# Tuning an antibody Fv against a YabP/YqfC family sporulation protein

The target, a YabP/YqfC family sporulation protein from unclassified Oscillospiraceae: MKHKISDSLRLPSDLTRGDMLVSVTGRHEIFVENYKGIIEYTDCRIMLSGKSGSVLLLGKGLSVVYYTGDEMKVEGTLDNICFLE

The starting Fv, with heavy (HC) and light (LC) chains each numbered sequentially: VH: EVQLVQSGAEVKKPGESLNISCKASGYSFTKYLIAWVRQLPGKGLEWMGIISPRDSRTRYSPSFQGQVTISADKSISTAYLQWRSLKASDSAVYYCARIEIIDKSLDLWGRGTLVTVSS VL: QSVLTQPPSVSGAPGQRVTISCAGSSSNDFERNDVYWYQQLPGTAPKLLIYGNDNRPSGVPDRFSGSKSGTSASLAITGLQAEDEADYYCQSLYSKGGASDVFGTGTKVTVL

The predicted pose of the binder on its target:
């Protein structure tokens, strides 16, 4: 609910906190915001570093569709999301 | 051995179509993105767009949206840049380059395809 | 609208240090994104020189170094050699306006 309320009110929560945001549509479309670096990239494992921890995407046929320095869109079949540290 | 091999130079007239190619060898084509970059005579480098060869999704620079078509055929590890109708202003060298996703660099470049469009 | 400004040219004698600036603007999110540098020798394709602001790929001599601070980045070439005579482009990654990347305006390095 907090992300929905923040988005509805146009609050700049991701800009002020710098937390990594992961949005998943079904199991096939993943959008990540505020990542700092890419630690690992394979078709079954994508590991991203953030301000205070890392996110590991586990799945099959994972492919980056596009990225910027802090935003990334991944498609494929997502099995797990692991938050580390 | 790891390389991008681009099709040869082209001399065309305005209004003609053109499809130039970029064949990858020595690496896994679908694990990287491909960018197309234009260099007008005596000018700098300009992004045209990128493609994900895995699913053929594209993203174009606003300056090139609707001007060219970028595509790929992953079965032959080849990316393409296509014009429906060339203009004299399309005369340039066109590069394909591989994007290394981890560091986001253009770490491998083709030698370029010179396209000359004259009336 | 997205432009990375570089000086059109710089020059130096062999053995000298030259620097090339690359200036972005706050509207391009330059401060939040990494900068890359490419070398283009006359008549050849560009080649990756620096990635992630200050990292050299294998095979790039350590006399090339990059740095970034705020809205500006810099490429330094120490011990300038005749073979360094080329065009140099900075590049930054961002998605605003529908573009994936922006190249700088380019700098010609001349070795005197």
């Amino acid at each position: 609910m907090k992300h929905k309320i923040s988005d509805s009110l146009r609050l700049p929560s991701d800009l002020t906190r710098g937390d990594m945001l992961v949005s998943v549509t079904g199991r096939h479309e993943i959008f990540v915001e505020n990542y700092k670096g890419i630690i690992e990239y394979t078709d079954c494992r994508i590991m991203l570093s953030g301000k205070s921890g890392s996110v590991l995407l586990l799945g099959k046929g994972l492919s980056v569709v596009y990225y910027t320095g802090d935003e990334m869109k991944v498609e494929g079949t997502l099995d797990n999301i692991c938050f580390l540290e | 051995e790891v390389q991008l091999v681009q099709s040869g130079a082209e001399v065309k007239k305005p209004g003609e179509s053109l499809n130039i190619s970029c064949k990858a060898s020595g690496y896994s084509f679908t694990k990287y993105l491909i960018a197309w970059v234009r260099q007008l005579p005596g000018k700098g480098l300009e992004w045209m767009g990128i493609i994900s060869p895995r699913d053929s999704r594209t993203r174009y620079s606003p300056s090139f949206q609707g001007q060219v078509t970028i595509s790929a055929d992953k079965s032959i590890s080849t990316a393409y840049l296509q014009w429906r109708s060339l203009k004299a202003s399309d005369s340039a060298v066109y590069y394909c380059a591989r994007i290394e996703i981890i560091d986001k660099s253009l770490d491998l470049w083709g030698r370029g395809t010179l396209v000359t469009v004259s009336s | 609208q997205s432009v990375l400004t570089q000086p059109p040219s710089v020059s130096g004698a062999p053995g000298q240090r030259v620097t090339i600036s690359c200036a972005g603007s706050s509207s391009n999110d330059f401060e939040r994104n990494d900068v890359y540098w490419y070398q283009q020798l006359p008549g050849t394709a560009p080649k990756l020189l620096i990635y992630g602001n200050d990292n050299r790929p294998s095979g790039v001599p350590d006399r090339f170094s990059g740095s970034k601070s705020g809205t500006s980045a810099s490429l330094a070439i120490t011990g300038l050699q005749a073979e360094d005579e080329a065009d140099y482009y900075c590049q930054s990654l961002y998605s605003k306006g529908g573009a994936s990347d922006v190249f700088g305006t380019g700098t010609k390095v001349t070795v005197l």

All structures and binding effects here are predicted by computer; none comes from an experiment.

## The heavy-chain loops and LC CDR-L1

The first variant pairs HC S52K with HC R54G, and the calculation disfavors it against the starting design, our baseline. In CDR-H2, S52 only grazes target S63 to V65, while R54 packs on target G61 and S63 and hydrogen-bonds to the G61 backbone. Glycine gives up that reach and lysine may crowd the strand, but the variant has no reliable placement to confirm either.

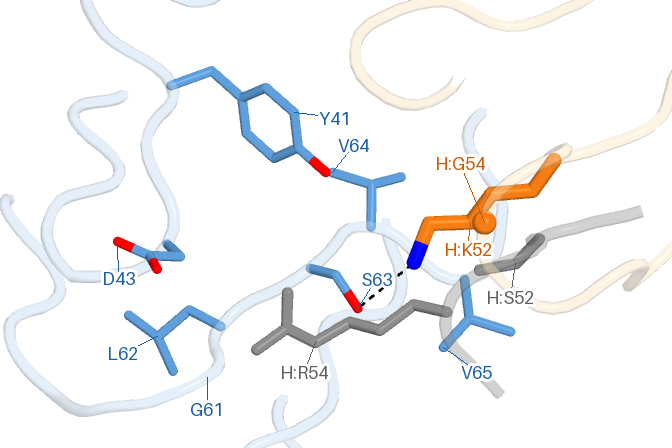
HC S52K and R54G near target G61 to V65, with old side chains gray, new ones orange and target residues blue. These views use one predicted model apiece and draw its polar contacts as dashes; the text counts only contacts that most of the models share.

HC R54A with HC I102V is predicted to destabilize the complex. Alanine cannot make R54's hydrogen bond, and valine trims a CDR-H3 side chain that packs on target I38, E40 and Y41. The binding mode becomes uncertain, and either loss could be responsible.

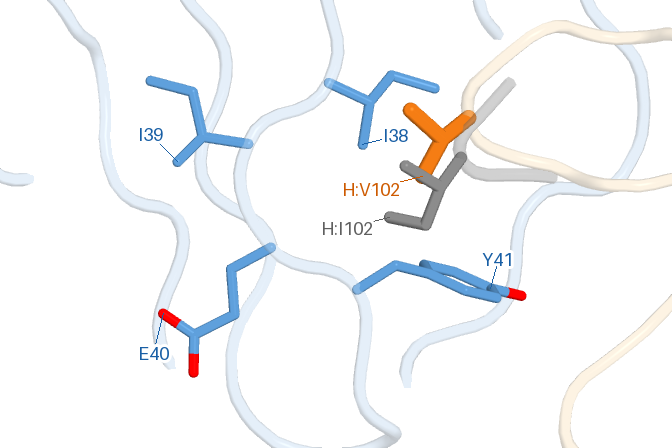
HC I102V beside target I38 to Y41.

Combining HC I99V and LC N33S is disfavored. HC I99 in CDR-H3 rests on target Y67, and LC N33 in CDR-L1 hydrogen-bonds to the target G69 backbone. Both replacements are shorter and may fall short of those partners, though the model is too unsure to tell.

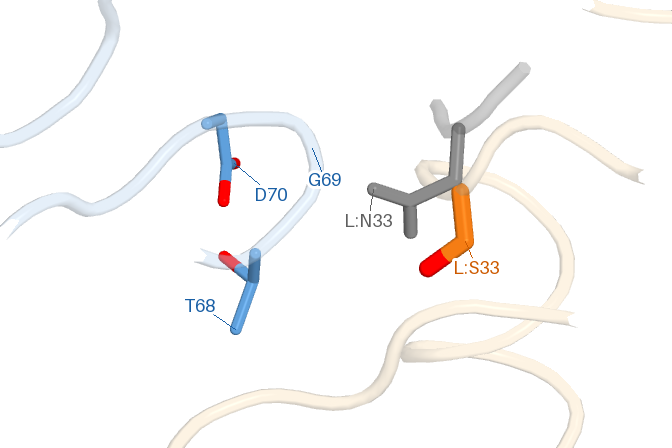
LC N33S beside target T68, G69 and D70.

HC I50L plus LC N33Q leaves predicted stability about unchanged. Neither residue at HC 50, in CDR-H2, touches the target steadily. Glutamine retains asparagine's amide and its bond to the target G69 backbone, which probably explains the tolerance, although HC I101 loses contact with target V64. Neither swap is kept.

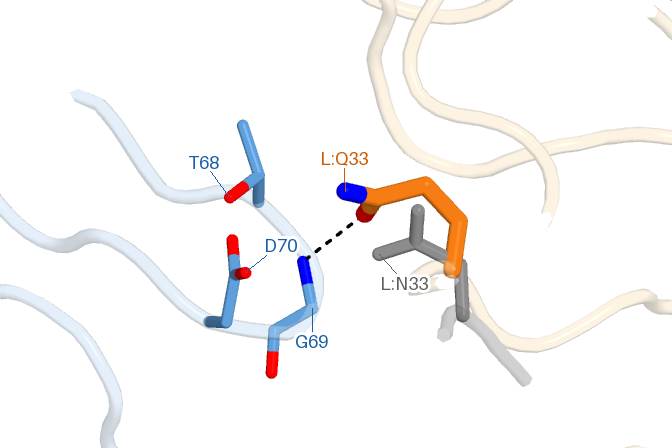
LC N33Q beside target T68, G69 and D70.

The calculation disfavors HC L33P together with HC I102P. L33, in CDR-H1, packs on target Y67, while I102 covers target I38, E40 and Y41. Proline shortens the hydrophobic reach and constrains the backbone, which may explain why no dependable arrangement emerges.

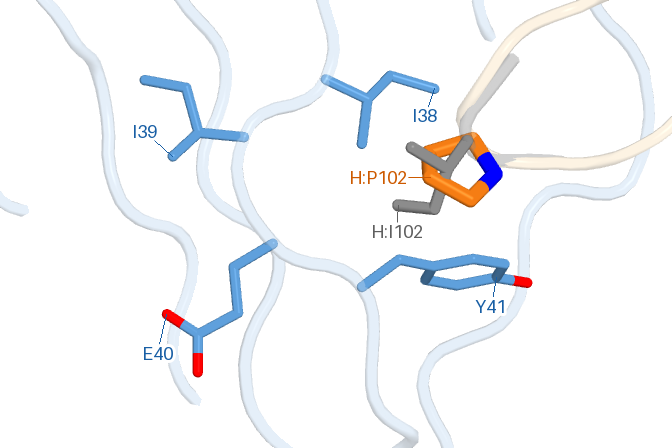
HC I102P beside target I38 to Y41.

HC E100L and HC K104F, both in CDR-H3, are together predicted to destabilize the complex. E100 merely brushes target Y67. K104 lies against target Y35, I38 and Y67, hydrogen-bonding to Y35 and the T68 and G69 backbones. Phenylalanine offers packing but no side-chain donor, a plausible cost, though its new contacts are unresolved.

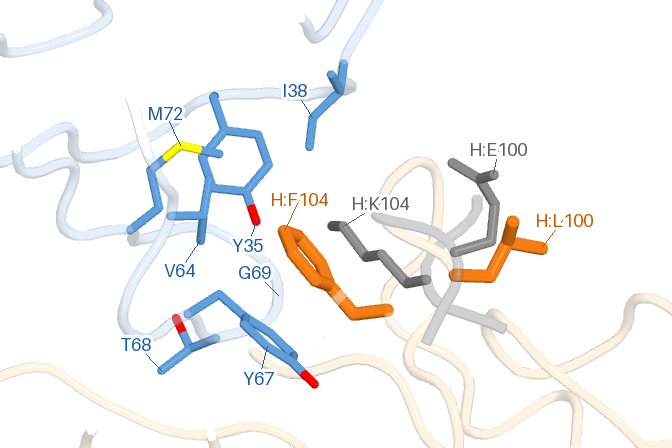
HC K104F and E100L among target Y35, I38, Y67, T68 and G69.

Next, HC R57L with HC I99F is disfavored. R57, in CDR-H2, packs on target V65 and forms a salt bridge with target E75, despite target K73 nearby. Leucine cannot pair with that acid, and phenylalanine may be too bulky against target Y67. Without a trustworthy model, both remain guesses.

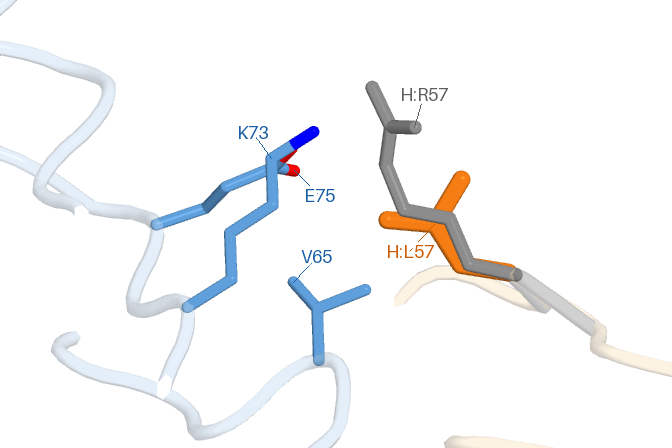
HC R57L laid onto the baseline pose, near target V65, K73 and E75.

Predicted stability falls with HC I101F and LC R32K. HC I101 in CDR-H3 nestles against target Y41, V64 and Y67, where a rigid ring may not fit. LC R32 in CDR-L1 forms a salt bridge with target D70; lysine keeps the charge but has fewer hydrogen-bonding options. The variant's docking is unclear.

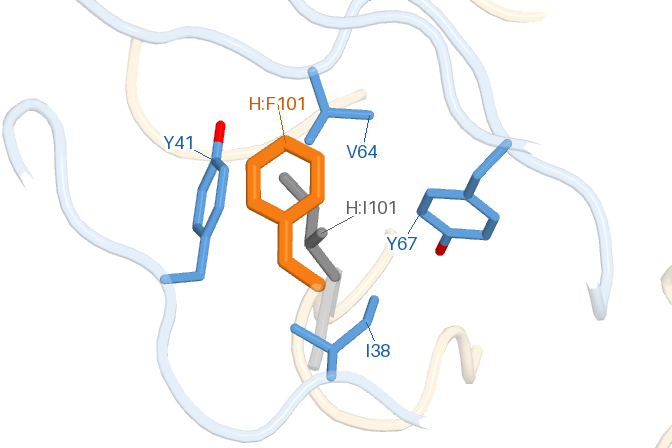
HC I101F laid onto the baseline pose, near target Y41, V64 and Y67.

HC I101L paired with HC K104S is also disfavored. Leucine branches differently from isoleucine and may fit target Y41, V64 and Y67 less well. Serine is probably too short to span target Y35 to G69 as K104 does. The prediction settles on no clear complex.

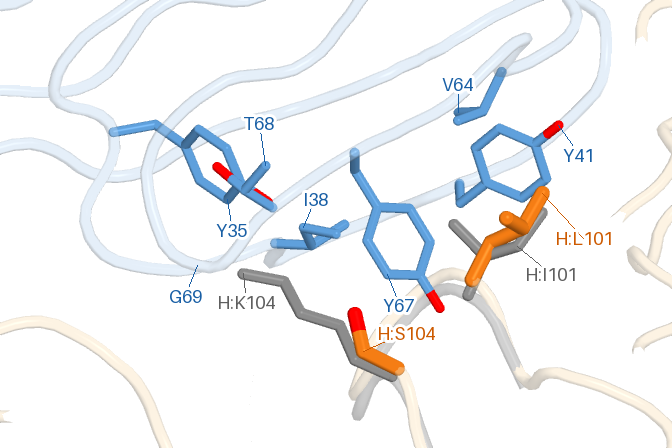
HC I101L and K104S laid onto the baseline pose, near target Y35, Y41, V64 and Y67.

The swaps HC L33R and HC D55E are predicted to destabilize the complex. Arginine brings a charge to the spot where leucine packs on target Y67. In CDR-H2, D55 sits close to the like-charged target E75, and glutamate preserves that negative charge. No convincing structure shows which matters more.

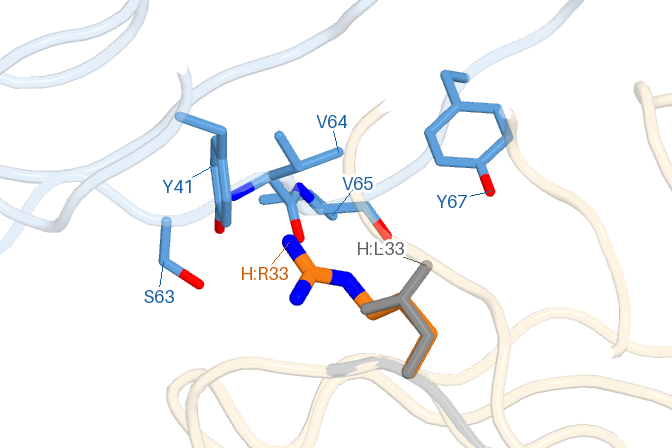
HC L33R laid onto the baseline pose, near target Y41, V65 and Y67.

HC K31L with HC I101Y is disfavored by the calculation. K31, in CDR-H1, only skims target Y41, whereas tyrosine replaces a well-packed isoleucine with a large, partly polar ring. Placement is again uncertain. The F, L and Y variants together suggest a shape preference at HC 101, but each carries a second swap.

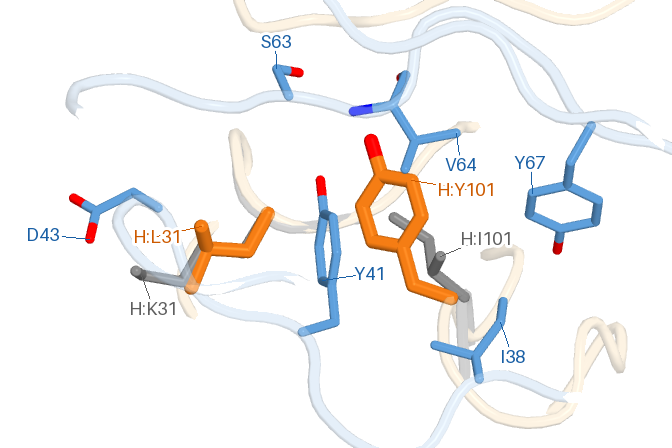
HC I101Y and K31L laid onto the baseline pose, near target Y41, V64 and Y67.

## CDR-L3 and its heavy-chain partners

Introducing HC I102R and LC Y94L is predicted to destabilize the complex. LC Y94, in CDR-L3, hardly contacts target T68. Arginine might seem to suit target E40, but it replaces compact hydrophobic packing on I38, E40 and Y41, and the model cannot place this variant with confidence.

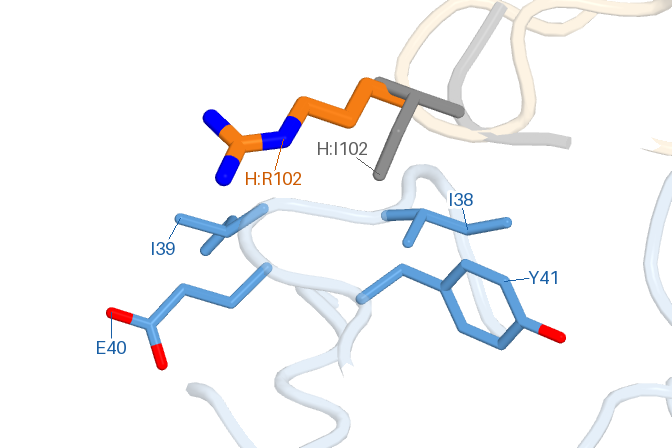
HC I102R beside target I38 to Y41.

HC D55R with LC Y94S is strongly favored. Where aspartate faced a like charge, R55 packs on target E75 and hydrogen-bonds to target S63 and the G61 backbone. LC S94, like the tyrosine, just brushes target T68. HC I101 loses its packing on target Y67, and HC K104 its bond to the G69 backbone.

Relieving repulsion while adding hydrogen bonds is the likeliest explanation, although neither swap is tested alone. Both enter the new baseline.

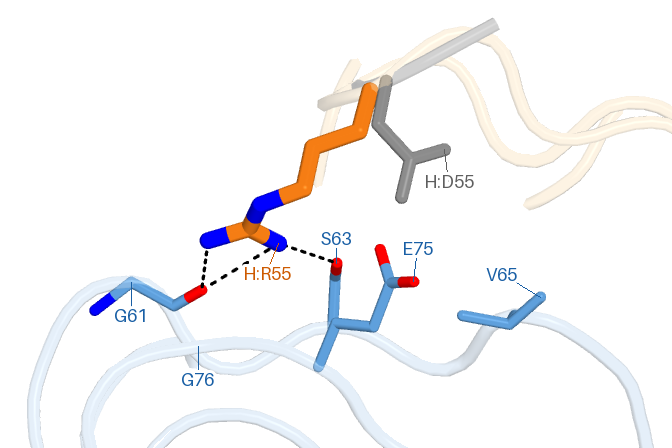
HC D55R among target G61, S63, V65 and E75.

HC L106H plus LC L93P is predicted to stabilize the complex further. H106, in CDR-H3, gains only a glancing contact with target Y67, and P93 touches target Y67 and G69 more lightly than leucine did, so direct contacts explain little.

Elsewhere, HC R55 gains packing on target V65, and LC R32 hydrogen-bonds to the target Y35 and G69 backbones. HC S52 loses a bond to the target V64 backbone, while HC R54 and I102 lose packing on target S63 and Y41, respectively. Proline may reshape CDR-L3 helpfully. This variant becomes the baseline.

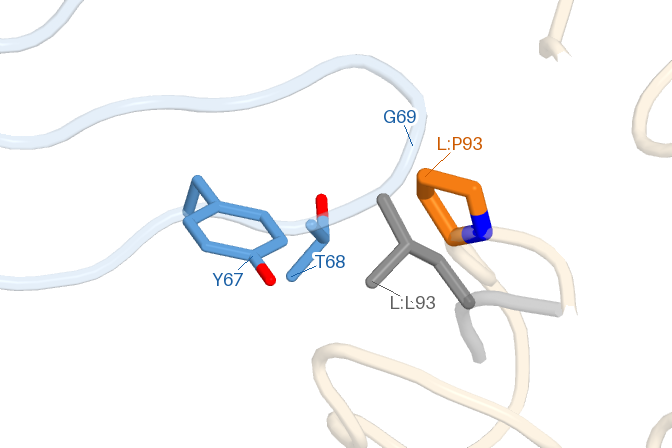
LC L93P beside target Y67, T68 and G69.

## The contacts around target E75 and Y67

The calculation disfavors HC R57H with LC N33Y. Histidine still packs on target V65 and E75, but the E75 salt bridge becomes a hydrogen bond. LC Y33 keeps the packing on target G69 and adds packing and a hydrogen bond to D70. Meanwhile, HC R54 loses the salt bridge it has with target D43 in this baseline. The lost charge pairs may outweigh the added contacts.

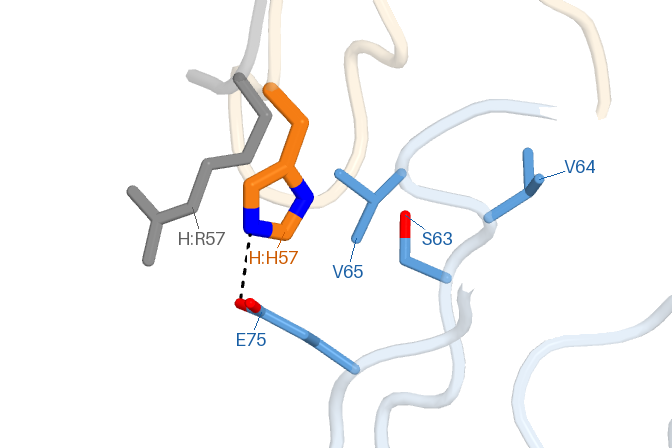
HC R57H beside target V65 and E75.

Pairing HC R57H with LC D101A is predicted to destabilize the complex severely. The salt bridges to target E75 and D43 disappear again. LC D101, in CDR-L3, packs on target Y67 and hydrogen-bonds to it, whereas alanine makes no lasting contact. The larger penalty than in the previous variant points to that loss, though the absence of LC N33Y also differs.

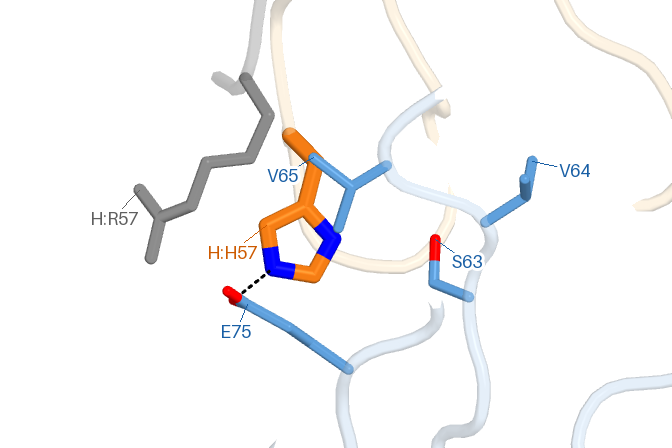
HC R57H near target S63, V65 and E75.

LC S94D with LC S100I, both in CDR-L3, is disfavored. S94 makes a backbone-to-backbone hydrogen bond with target G69, which D94 loses. I100 adds packing on target Y66 but gives up serine's bond to the Y67 backbone. HC R54's salt bridge and LC R32's bond to target Y35 also go. Extra hydrophobic contact apparently does not repay the lost polar ones.

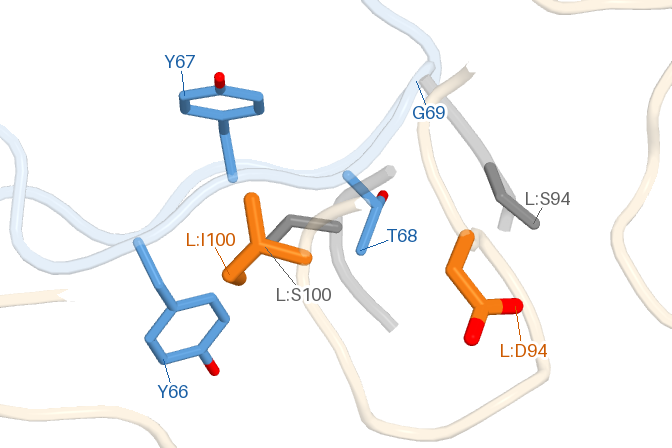
LC S100I and S94D along target Y66 to G69.

HC I102V combined with LC D101A is strongly disfavored. Isoleucine packs on target I38, I39 and E40 in this baseline, but valine only grazes I38 and Y41. Alanine again lets go of target Y67, and the Fv shifts on the target. Both variants containing LC D101A suffer large predicted penalties, implicating that contact without isolating it.

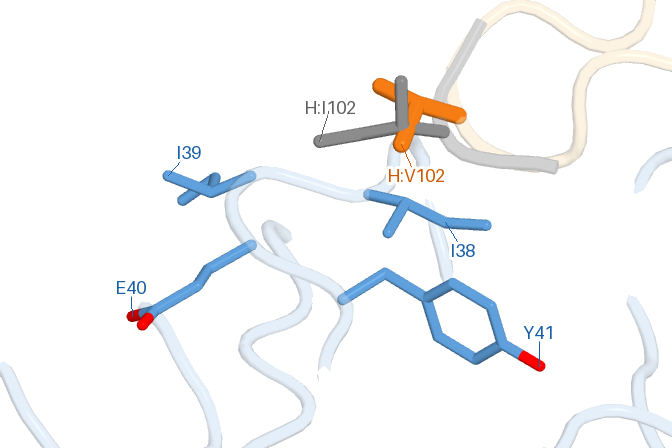
HC I102V near target I38 to Y41.

## The resulting interface

The best design carries HC D55R, HC L106H, LC L93P and LC Y94S. It has a confidently modelled interface and is strongly favored over the start.

Its sequence: VH: EVQLVQSGAEVKKPGESLNISCKASGYSFTKYLIAWVRQLPGKGLEWMGIISPRRSRTRYSPSFQGQVTISADKSISTAYLQWRSLKASDSAVYYCARIEIIDKSHDLWGRGTLVTVSS VL: QSVLTQPPSVSGAPGQRVTISCAGSSSNDFERNDVYWYQQLPGTAPKLLIYGNDNRPSGVPDRFSGSKSGTSASLAITGLQAEDEADYYCQSPSSKGGASDVFGTGTKVTVL

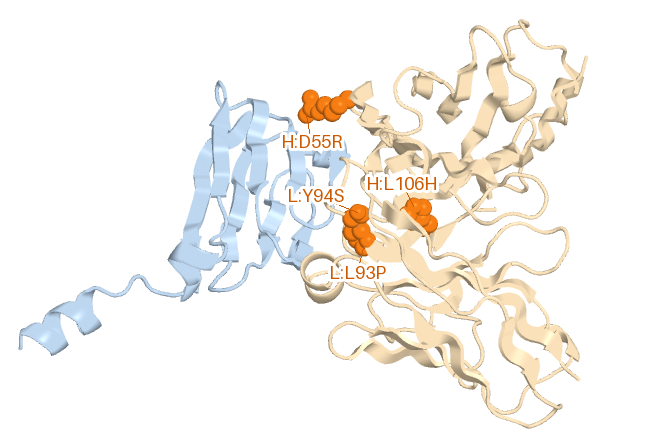
The final complex, with the target pale blue, the Fv pale orange and side chains that differ from the start as orange spheres.

## What the predictions favor against this target

Target Y67 is the hub. The predictions favor aliphatic packing on it from HC L33 and I99, with small polar groups at LC S100 and D101 bonding to its backbone and ring hydroxyl. Beside it, isoleucines at HC 101 and 102 cover target Y41, V64 and I38 to E40.

Along the face bearing target D43, G61, S63, V65 and E75, arginines at HC 54, 55 and 57 are favored, supplying charge, hydrogen bonds and long stems for packing. Target Y35 and the G69 loop suit long donors at HC K104 and LC R32, plus a backbone bond from LC S94.

Since every variant changes two residues, the cautions are inferences. The calculations argue against an acid at HC 55, shortening the basic side chains, reshaping the CDR-H3 isoleucines, and trading away the CDR-L3 hydrogen bonds to target Y67.